Scientist: The target is the energy transducer TonB from Shewanella, possibly just one domain of it: MIAGIKDVDKAPELLRFIQPKMPIAGRKFKQGGKVLLRLIVEADGIVSHAEVLEAEPKQVFDQSAIEAARKWRFKPAVLSGEAVKVFVDVPINFKVSS

The starting antibody Fv is: VH: QVQLVQSGAEVKKPGSSVKVSCKASGGSLSNMIISWVRQAPGQGLEWMGWIFSVPKGDNYAQKFQGRVIITADESSNTAYMELNSLKSEDTAVYYCAKLENFTVPKKKKDTHNFLGIWGQGTMVTVSS VL: DIVLTQTPLSLPVSLGDQASISCRSSQSLLRRRGNSDLHWYLQKPGQSPKLLIYKVSNRASGVPDRFSGSGSGTDFTLKISRVEAEDLGVYFCSQIGGWFTITFGAGTKLELK

Modelled complex:
């Protein structure tokens, strides 16, 4: 029995990362926050869609995560020699500085 | 082909710490969610936590919160799990595994969320 | 705080037998869309676990069609239609919850009588 499942030959690779901003409302959450995003990464590496799947606390860090993610750029996923669109679930922690 | 190769077996005294490494090849660690799972001799599997490097994300099982530190070094393509204040009950094989978090839409409508690739395991023995 | 209860914990078989392993979740794993994030792993002696079935009923690459998964809500089943020697080992069910939290069942050891 062979281990591993591979949907693509090369996974998408983050080329340009923009750090999500700490929202002013978020600074009062001493434990910080977390957001799980679902992205659509297009064959040209552009993030065409970002939506929040989970957030804790709700409605605090969501927009910051979305705004940052829409500015990210990827080297696209490759399947059989072709760049392909993929869905990517990306967890993001928002930490209040110690 | 992504592979995960772990550091060698360790023997530790109670009260000490252990740091297990998990080196990825065939892909960039910063694009992977690396999970850590342990298995005491003759026992089941127990999830400890995971890390994602960029953007920074992590989550720890409640049982291990405060005792485990999961880190990643992008320059060496290596993840680490450090477990502090070791007890005899921490004797186990420690695995790293890649959590799959992306899907090609034409093949599937939803993202996969399972541990698809596992390291070979690292035996940590805690004894006086 | 989801608990997965596997039964039986030990399943002695003869080669060629059918085998059936149950996994019960303490909470419903129903999703609005798609199958539950309920998976099965096989750990052969001396090896790492390997993915066998994902999302209830999908066989991982290279897994023979004698393996099938089914279930919904809280009750899930793994079946082996004709046990072969290479199928021996410990089977774990697993679920992925919010924030990629992971829960495992205690395992079912499939072993020769």
């Amino acid at each position: 029995m062979i281990a591993g499942i591979k949907d693509v030959d090369k996974a998408p690779e983050l080329l340009r990362f923009i750090q999500p901003k700490m929202p002013i409302a978020g600074r009062k959450f001493k434990q910080g926050g977390k957001v799980l995003l679902r992205l659509i990464v297009e064959a040209d590496g552009i993030v065409s869609h970002a939506e929040v799947l989970e957030a804790e606390p709700k409605q605090v860090f969501d927009q910051s995560a979305i705004e940052a993610a829409r500015k990210w750029r990827f080297k696209p996923a490759v399947l059989s020699g072709e760049a392909v669109k993929v869905f990517v679930d990306v967890p993001i922690n928002f930490k209040v500085s110690s | 082909q992504v592979q995960l190769v772990q550091s060698g077996a360790e023997v530790k005294k109670p009260g000490s710490s252990v740091k297990v490494s998990c080196k990825a090849s065939g892909g960039s660690l910063s694009n992977m969610i690396i999970s850590w799972v342990r298995q005491a001799p003759g026992q089941g599997l127990e999830w400890m936590g995971w890390i994602f490097s960029v953007p920074k994300g992590d989550n720890y099982a409640q049982k291990f919160q405060g005792r485990v530190i999961i880190t990643a070094d992008e320059s060496s393509n290596t993840a680490y799990m450090e477990l502090n204040s070791l007890k005899s009950e921490d004797t186990a094989v420690y695995y790293c595994a890649k959590l799959e978090n992306f899907t090609v839409p034409k093949k599937k409508k939803d993202t996969h969320n399972f541990l698809g690739i596992w390291g070979q395991g690292t035996m940590v023995t805690v004894s006086s | 705080d989801i608990v997965l209860t596997q039964t039986p914990l030990s399943l002695p078989v003869s080669l060629g037998d059918q085998a059936s392993i149950s996994c019960r979740s303490s909470q419903s794993l129903l999703r609005r869309r798609g199958n539950s994030d309920l998976h099965w792993y096989l750990q052969k002696p001396g090896q790492s676990p390997k993915l066998l079935i994902y999302k209830v009923s999908n066989r991982a690459s290279g897994v023979p069609d004698r393996f099938s998964g089914s279930g919904s809500g809280t009750d899930f089943t793994l079946k082996i239609s004709r046990v072969e020697a290479e199928d021996l080992g410990v089977y774990f069910c697993s679920q992925i919850g919010g924030w990629f939290t992971i829960t495992f069942g205690a395992g079912t050891k499939l072993e020769l009588k």

How does it sit?

Colleague: Numbering runs sequentially along each chain. Heavy CDR-H3 pairs its backbone with the target strand at Phe87 and Asp89, and also reaches the target's N-terminal loop. Heavy CDR-H2 covers target Phe17 and Pro91, while light CDR-L3 lies against target Lys34, Leu36 and Glu54. All structures and binding effects here are computed estimates, untested by experiment.

Scientist: What comes of heavy F102L/T103G?

Colleague: It is expected to bind about as well as the parent, which stays. Heavy Leu102 loses target Val8 but still covers Ala11, Pro12 and Val88. Heavy Gly103 keeps the hydrogen bond to target Phe87, which needs only backbone atoms.

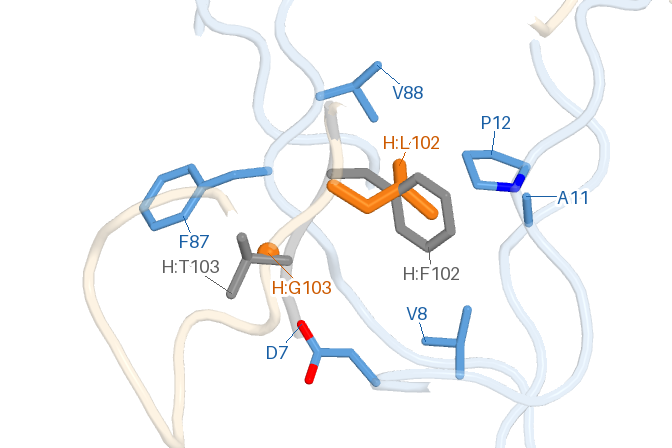
Heavy F102L/T103G near target Val8, Ala11, Pro12, Phe87 and Val88, with old side chains gray, new ones orange and target residues blue. Throughout, dashed lines are the polar contacts of just the one model drawn; the text follows the consensus of the predictions, so the two can differ.

Scientist: And heavy G57P with light Y54F?

Colleague: That is expected to be a weaker binder. Heavy Pro57 sits closer against target Pro91 and Asn93, but neighboring heavy Lys56 loses its backbone bond to Asn93, perhaps because proline constrains the loop. Light Phe54 touches target Ile5 as tyrosine does.

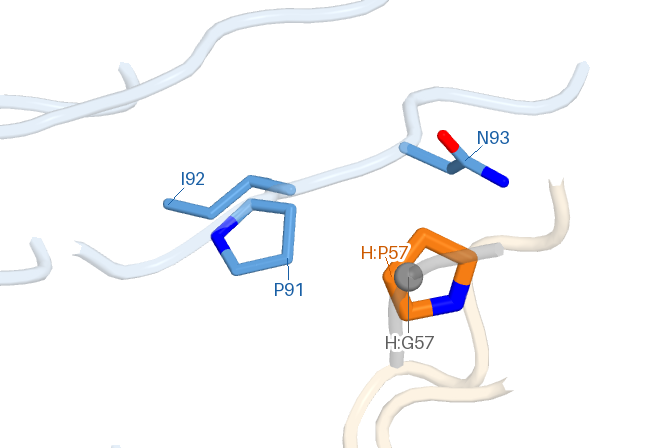
Heavy G57P beside target Pro91, Ile92 and Asn93.

Scientist: How about heavy N31Y/P55V/D58W with light F100M?

Colleague: Expect a weaker binder. Heavy Tyr31 rests on target Leu14 but gives up the hydrogen bond to its backbone. Heavy Val55 loses target Ile92, and heavy Trp58 bonds to target Asn93 through its backbone instead of its side chain. Light Met100 preserves the old contacts. No single replacement can be blamed.

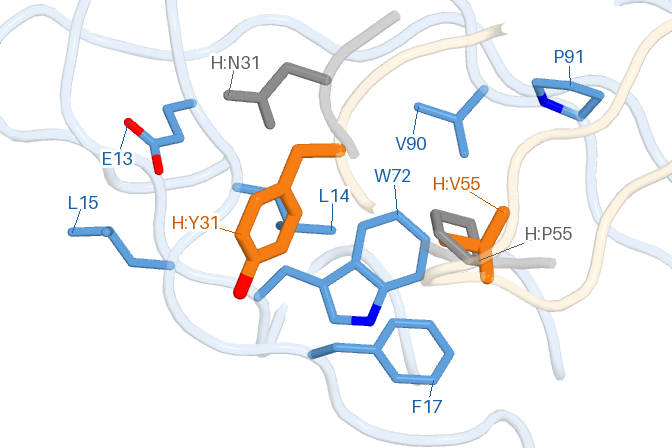
Heavy P55V/N31Y near target Glu13, Leu14, Phe17, Trp72 and Val90.

Scientist: What does heavy V54I/N101W/H112P/F114Y do?

Colleague: A far weaker binder is expected, with no reliable placement on the target. In the parent, these positions touch target Leu14, Phe17, Asp89, Asp7 and Ile5. Proline cannot reproduce heavy His112's side-chain bond to Asp7, but the cause remains unresolved.

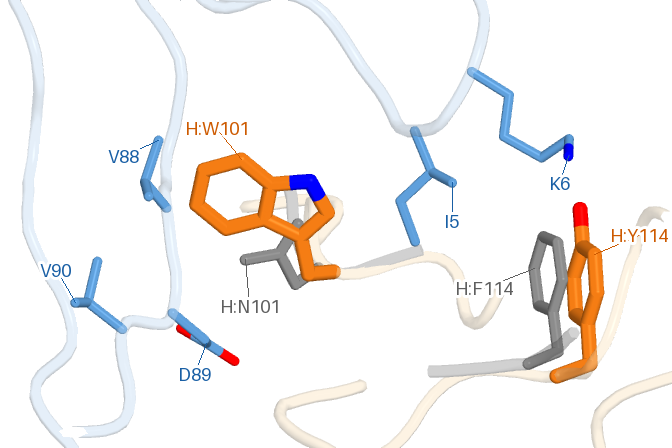
Heavy N101W/F114Y with target Ile5, Val88 and Asp89.

Scientist: Suppose the step is heavy F102N/F114W.

Colleague: The prediction is a much weaker binder. Heavy Trp114 still meets target Ile5. Heavy Asn102 bonds to Ile5's backbone but abandons target Val8, Ala11, Pro12 and Val88, and heavy Asn101 loses its backbone pairing with target Asp89. That nonpolar patch probably needs a hydrophobic partner.

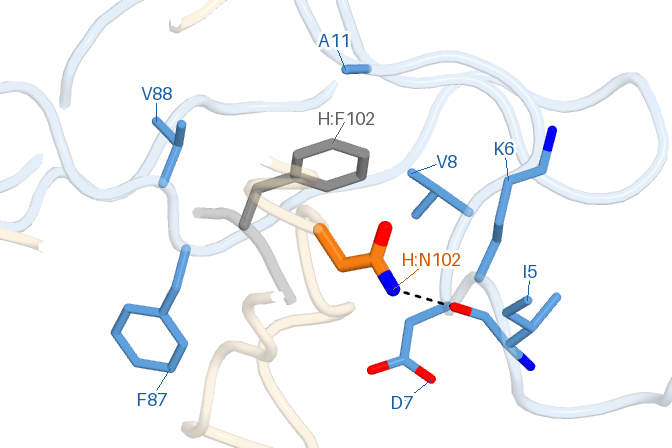
Heavy F102N near target Ile5, Val8, Ala11 and Val88.

Scientist: What about heavy K56G/N101F?

Colleague: It is expected to be a weaker binder. Heavy Phe101 gains target Val88 and stays paired with Asp89's backbone, though without asparagine's extra hydrogen bond. Heavy Gly56 loses the backbone bond to target Asn93, possibly through added flexibility.

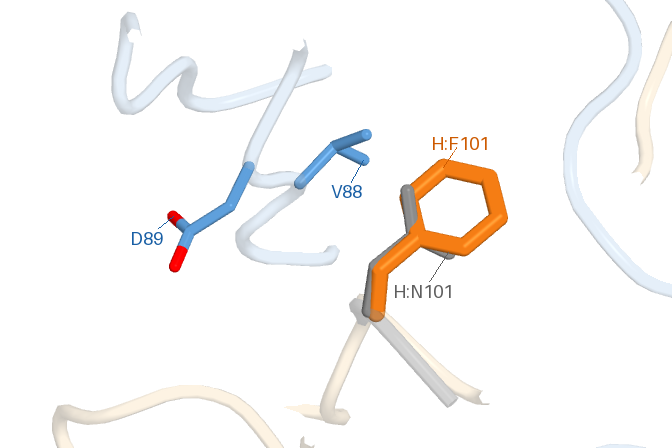
Heavy N101F beside target Val88 and Asp89.

Scientist: And heavy N113I with light G98F?

Colleague: This is expected to be a stronger binder, and it becomes the parent. Both old residues only graze the target. Now light Phe98 spreads over target Lys34, Glu54, Ala55 and Glu56, and heavy Ile113 leans on target Asp89. Charged side chains have carbon stems that can support such packing. Light Trp99 also gains target Pro91 and a bond to Val35's backbone. The added burial plausibly outweighs the loss of heavy Lys56's bond to target Asn93.

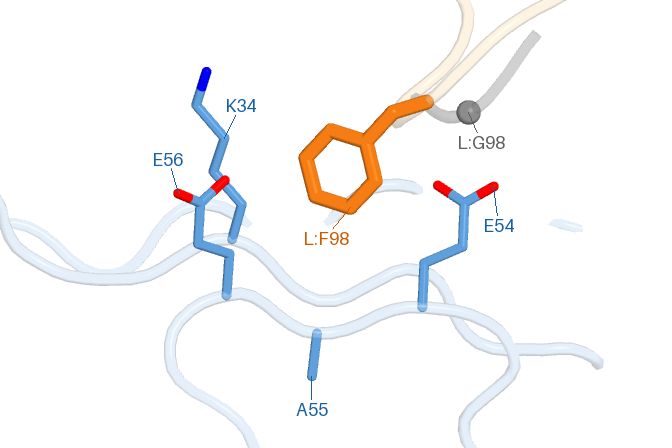
Light G98F with target Lys34, Glu54, Ala55 and Glu56.

Scientist: From there, how does heavy I33L/P105D/T111K with light W99N fare?

Colleague: It is expected to be a far weaker binder, and its position on the target is uncertain. Asparagine probably cannot fill the space light Trp99 occupies among target Lys34, Leu36, Pro91 and Ile92. The step also puts charges where heavy Pro105 meets target Val86 and Phe87, and where heavy Thr111 bonds to target Arg38 and Asp89. Any of these could contribute.

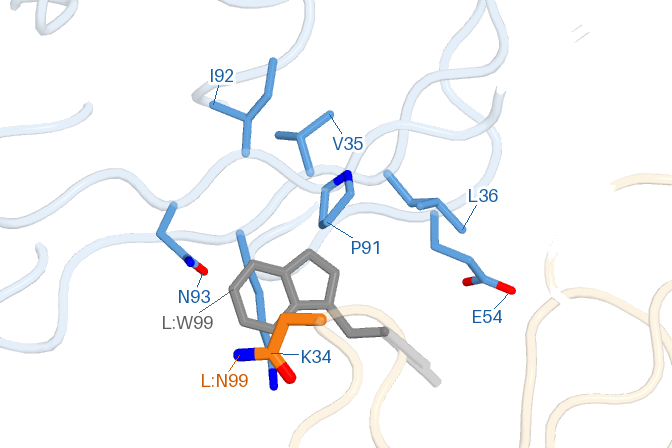
Light W99N with target Lys34, Leu36, Pro91 and Ile92.

Scientist: What happens with heavy K56L/T111N?

Colleague: A weaker binder is expected. Heavy position 56 hardly reaches the target either way. Heavy Asn111 keeps a hydrogen bond to target Asp89 but loses the one to Arg38, along with threonine's packing on both. A new salt bridge from heavy Asp58 to target Lys95 apparently does not compensate.

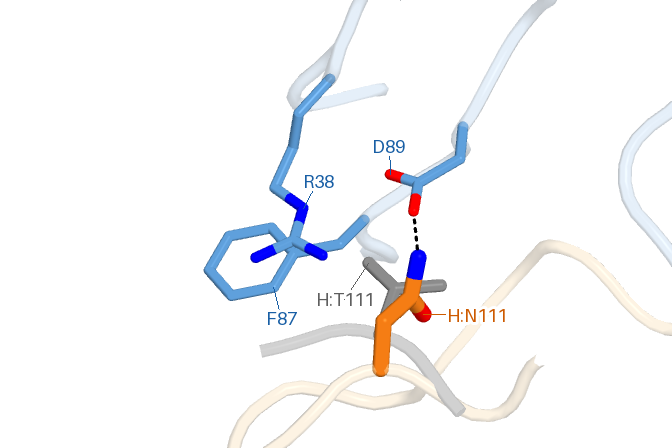
Heavy T111N near target Arg38, Phe87 and Asp89.

Scientist: And heavy N31Q/P55V/P105I/D110N?

Colleague: That gives what is expected to be a stronger binder, so all four carry forward. Heavy Gln31 keeps the bond to target Leu14's backbone and adds packing there. Heavy Ile105 reaches target Ile40 and pairs with Lys85's backbone, which may reflect the amide hydrogen that proline lacks. Heavy Thr103 gains a bond to target Asp7. Meanwhile, heavy Val55 retains only target Phe17, and heavy Asn110 gives up the salt bridge to target Arg38. The credit belongs to the set.

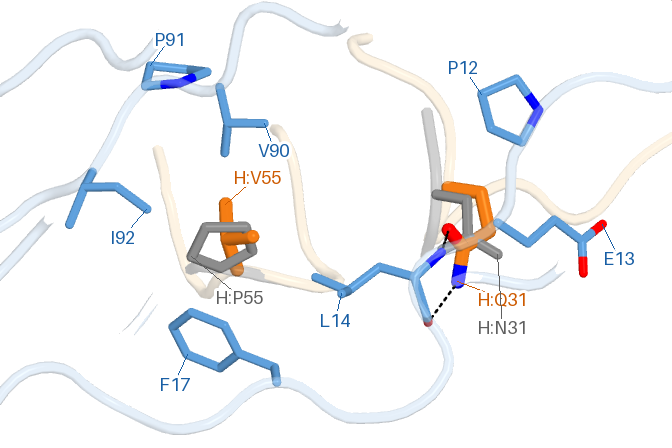
Heavy P55V/N31Q near target Glu13, Leu14, Phe17 and Val90.

Scientist: What of heavy V54Y/E100I/F102W/G116P?

Colleague: Here the expectation is a weaker binder. Heavy Tyr54 adds target Phe17 and a bond to Leu15's backbone, and heavy Trp102 adds target Asp7. Heavy Ile100 and Pro116 offer little contact. However, heavy Thr103 loses its bond to Asp7, heavy Ile113 leaves target Asp89, and light Arg33 nears the like-charged target Arg38. The replacements may unsettle CDR-H3.

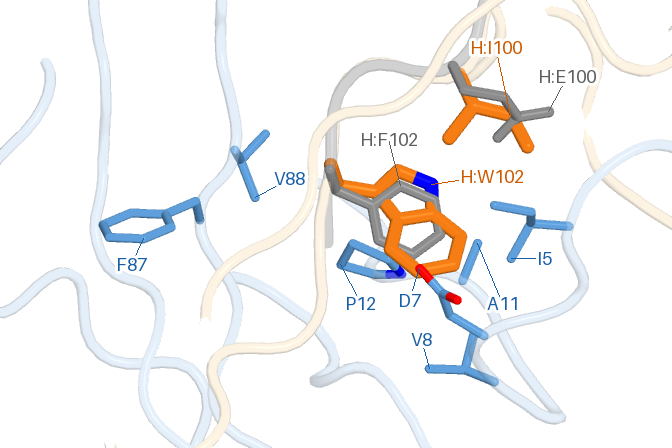
Heavy F102W/E100I near target Ile5, Asp7, Val8, Pro12 and Val88.

Scientist: How does heavy N101W with light W99F compare?

Colleague: It should be a comparable binder, so the parent stays. Heavy Trp101 trades a side-chain hydrogen bond for packing on target Phe74 and Val88, while staying paired with Asp89. So this replacement alone is unlikely to explain the earlier loss of placement. Light Phe99 covers much of tryptophan's site, though it loses target Leu36 and the bond to Val35.

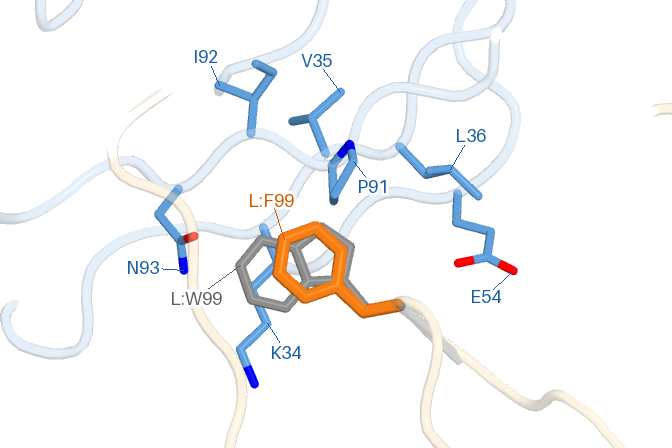
Light W99F among target Lys34, Val35, Leu36, Pro91 and Ile92.

Scientist: And heavy I33E/I105F?

Colleague: That pair is expected to make a far weaker binder. Heavy Phe105 keeps isoleucine's contacts, heavy Glu33 loses only a faint touch on target Pro91, and heavy Ile113 leaves target Asp89. The contacts hardly explain so large a drop, though a charge at heavy 33 may be costly to bury.

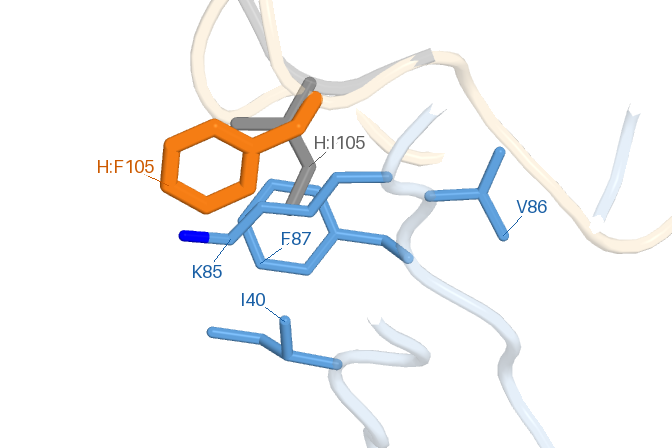
Heavy I105F with target Ile40, Lys85, Val86 and Phe87.

Scientist: What about heavy I113V with light R31Y?

Colleague: Predicted binding is essentially unchanged, and neither is kept. The shorter heavy Val113 only brushes target Asp89, and light 31 has no lasting contact either way. Heavy Thr103 loses its bond to target Asp7, while light Pro64 and Phe67 pick up target Met1.

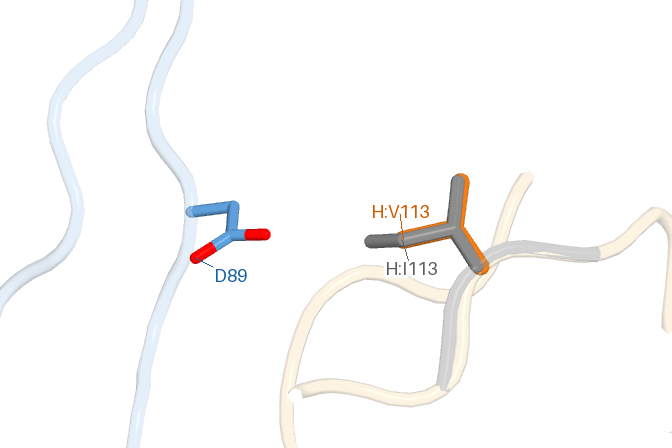
Heavy I113V beside target Asp89.

Scientist: And heavy I33L/F52Y with light R31L/S61L?

Colleague: Neither a stronger nor a weaker binder is expected, so the parent remains. Heavy Leu33 and Tyr52 both rest on target Pro91, preserving a hydrophobic and aromatic surface there. Light Leu61 loses the backbone bond to target Gly4, and light Leu31 stays clear of the target.

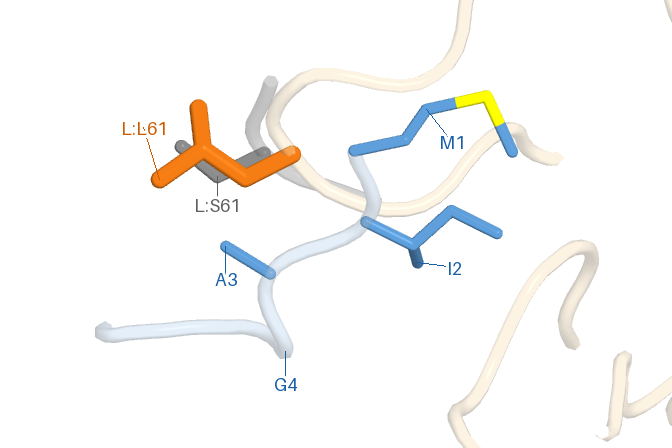
Light S61L near target Met1, Ile2, Ala3 and Gly4.

Scientist: What follows from heavy F52V/I113E?

Colleague: A much weaker binder is predicted. Heavy Val52 still touches target Pro91, though without a ring to lay against it. Heavy Glu113 brings a negative charge next to target Asp89. Repulsion is a likely contributor, since uncharged asparagine, isoleucine and valine are all accommodated there.

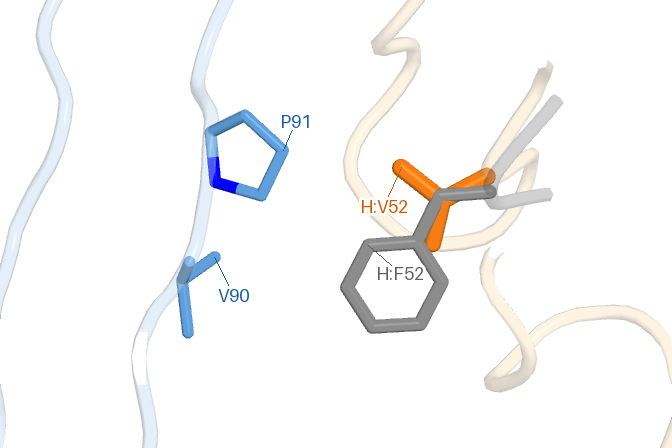
Heavy F52V beside target Val90 and Pro91.

Scientist: How about heavy Q31I/N101L?

Colleague: It is expected to be a far weaker binder. Heavy Ile31 still covers target Glu13 and Leu14 but cannot bond to Leu14's backbone. Heavy Leu101 merely packs on target Asp89, losing both hydrogen bonds, including the backbone pairing that tryptophan preserves. Losing these anchors together probably loosens the interface.

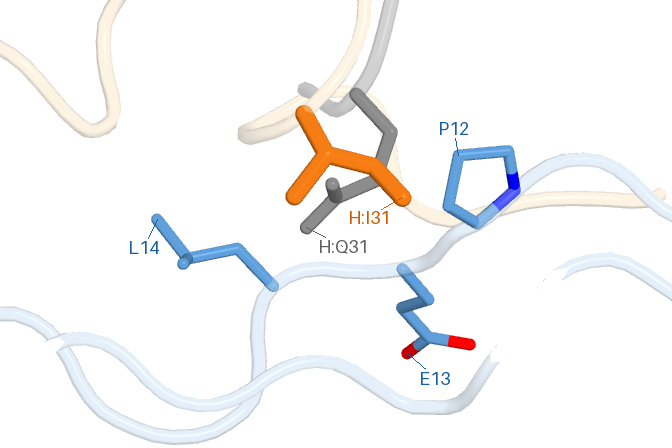
Heavy Q31I with target Pro12, Glu13 and Leu14.

Scientist: Which design comes out best overall?

Colleague: The one carrying heavy N31Q/P55V/P105I/D110N/N113I and light G98F. It is expected to be a far stronger binder than the start, and its interface is modeled with confidence. Its sequence is: VH: QVQLVQSGAEVKKPGSSVKVSCKASGGSLSQMIISWVRQAPGQGLEWMGWIFSVVKGDNYAQKFQGRVIITADESSNTAYMELNSLKSEDTAVYYCAKLENFTVIKKKKNTHIFLGIWGQGTMVTVSS VL: DIVLTQTPLSLPVSLGDQASISCRSSQSLLRRRGNSDLHWYLQKPGQSPKLLIYKVSNRASGVPDRFSGSGSGTDFTLKISRVEAEDLGVYFCSQIGFWFTITFGAGTKLELK

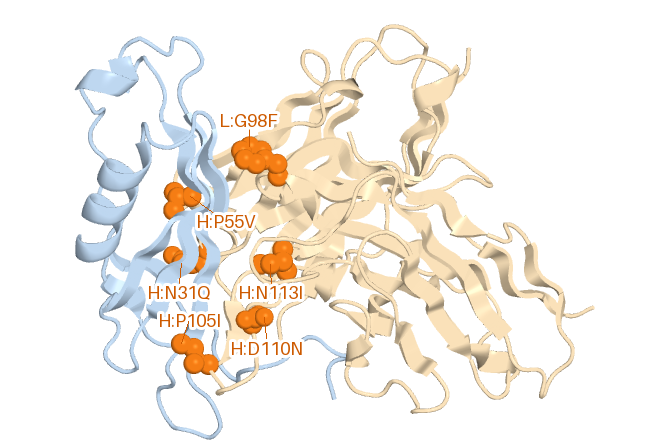
The final complex, with the target pale blue, the binder pale orange and side chains that differ from the start as orange spheres.

Scientist: So what does this target want from a binder?

Colleague: The predictions favor backbone pairing of heavy 101, 103 and 105 with target Asp89, Phe87 and Lys85. Around that, they favor phenylalanine or leucine at heavy 102 for the patch at target Pro12 and Val88, and isoleucine at heavy 105 toward target Ile40. Heavy 31 suits an amide that can bond to target Leu14's backbone, heavy 111 a threonine beside target Arg38, and heavy 113 a small aliphatic residue. Aromatics are favored at light 98 and 99, near target Lys34 and Glu54, and at heavy 52, over target Pro91.

The predictions disfavor acids at heavy 33 and 113, small polar residues at heavy 102 and light 99, and replacements that break the strand pairing. Because every step combines replacements, each preference for a single position is an inference.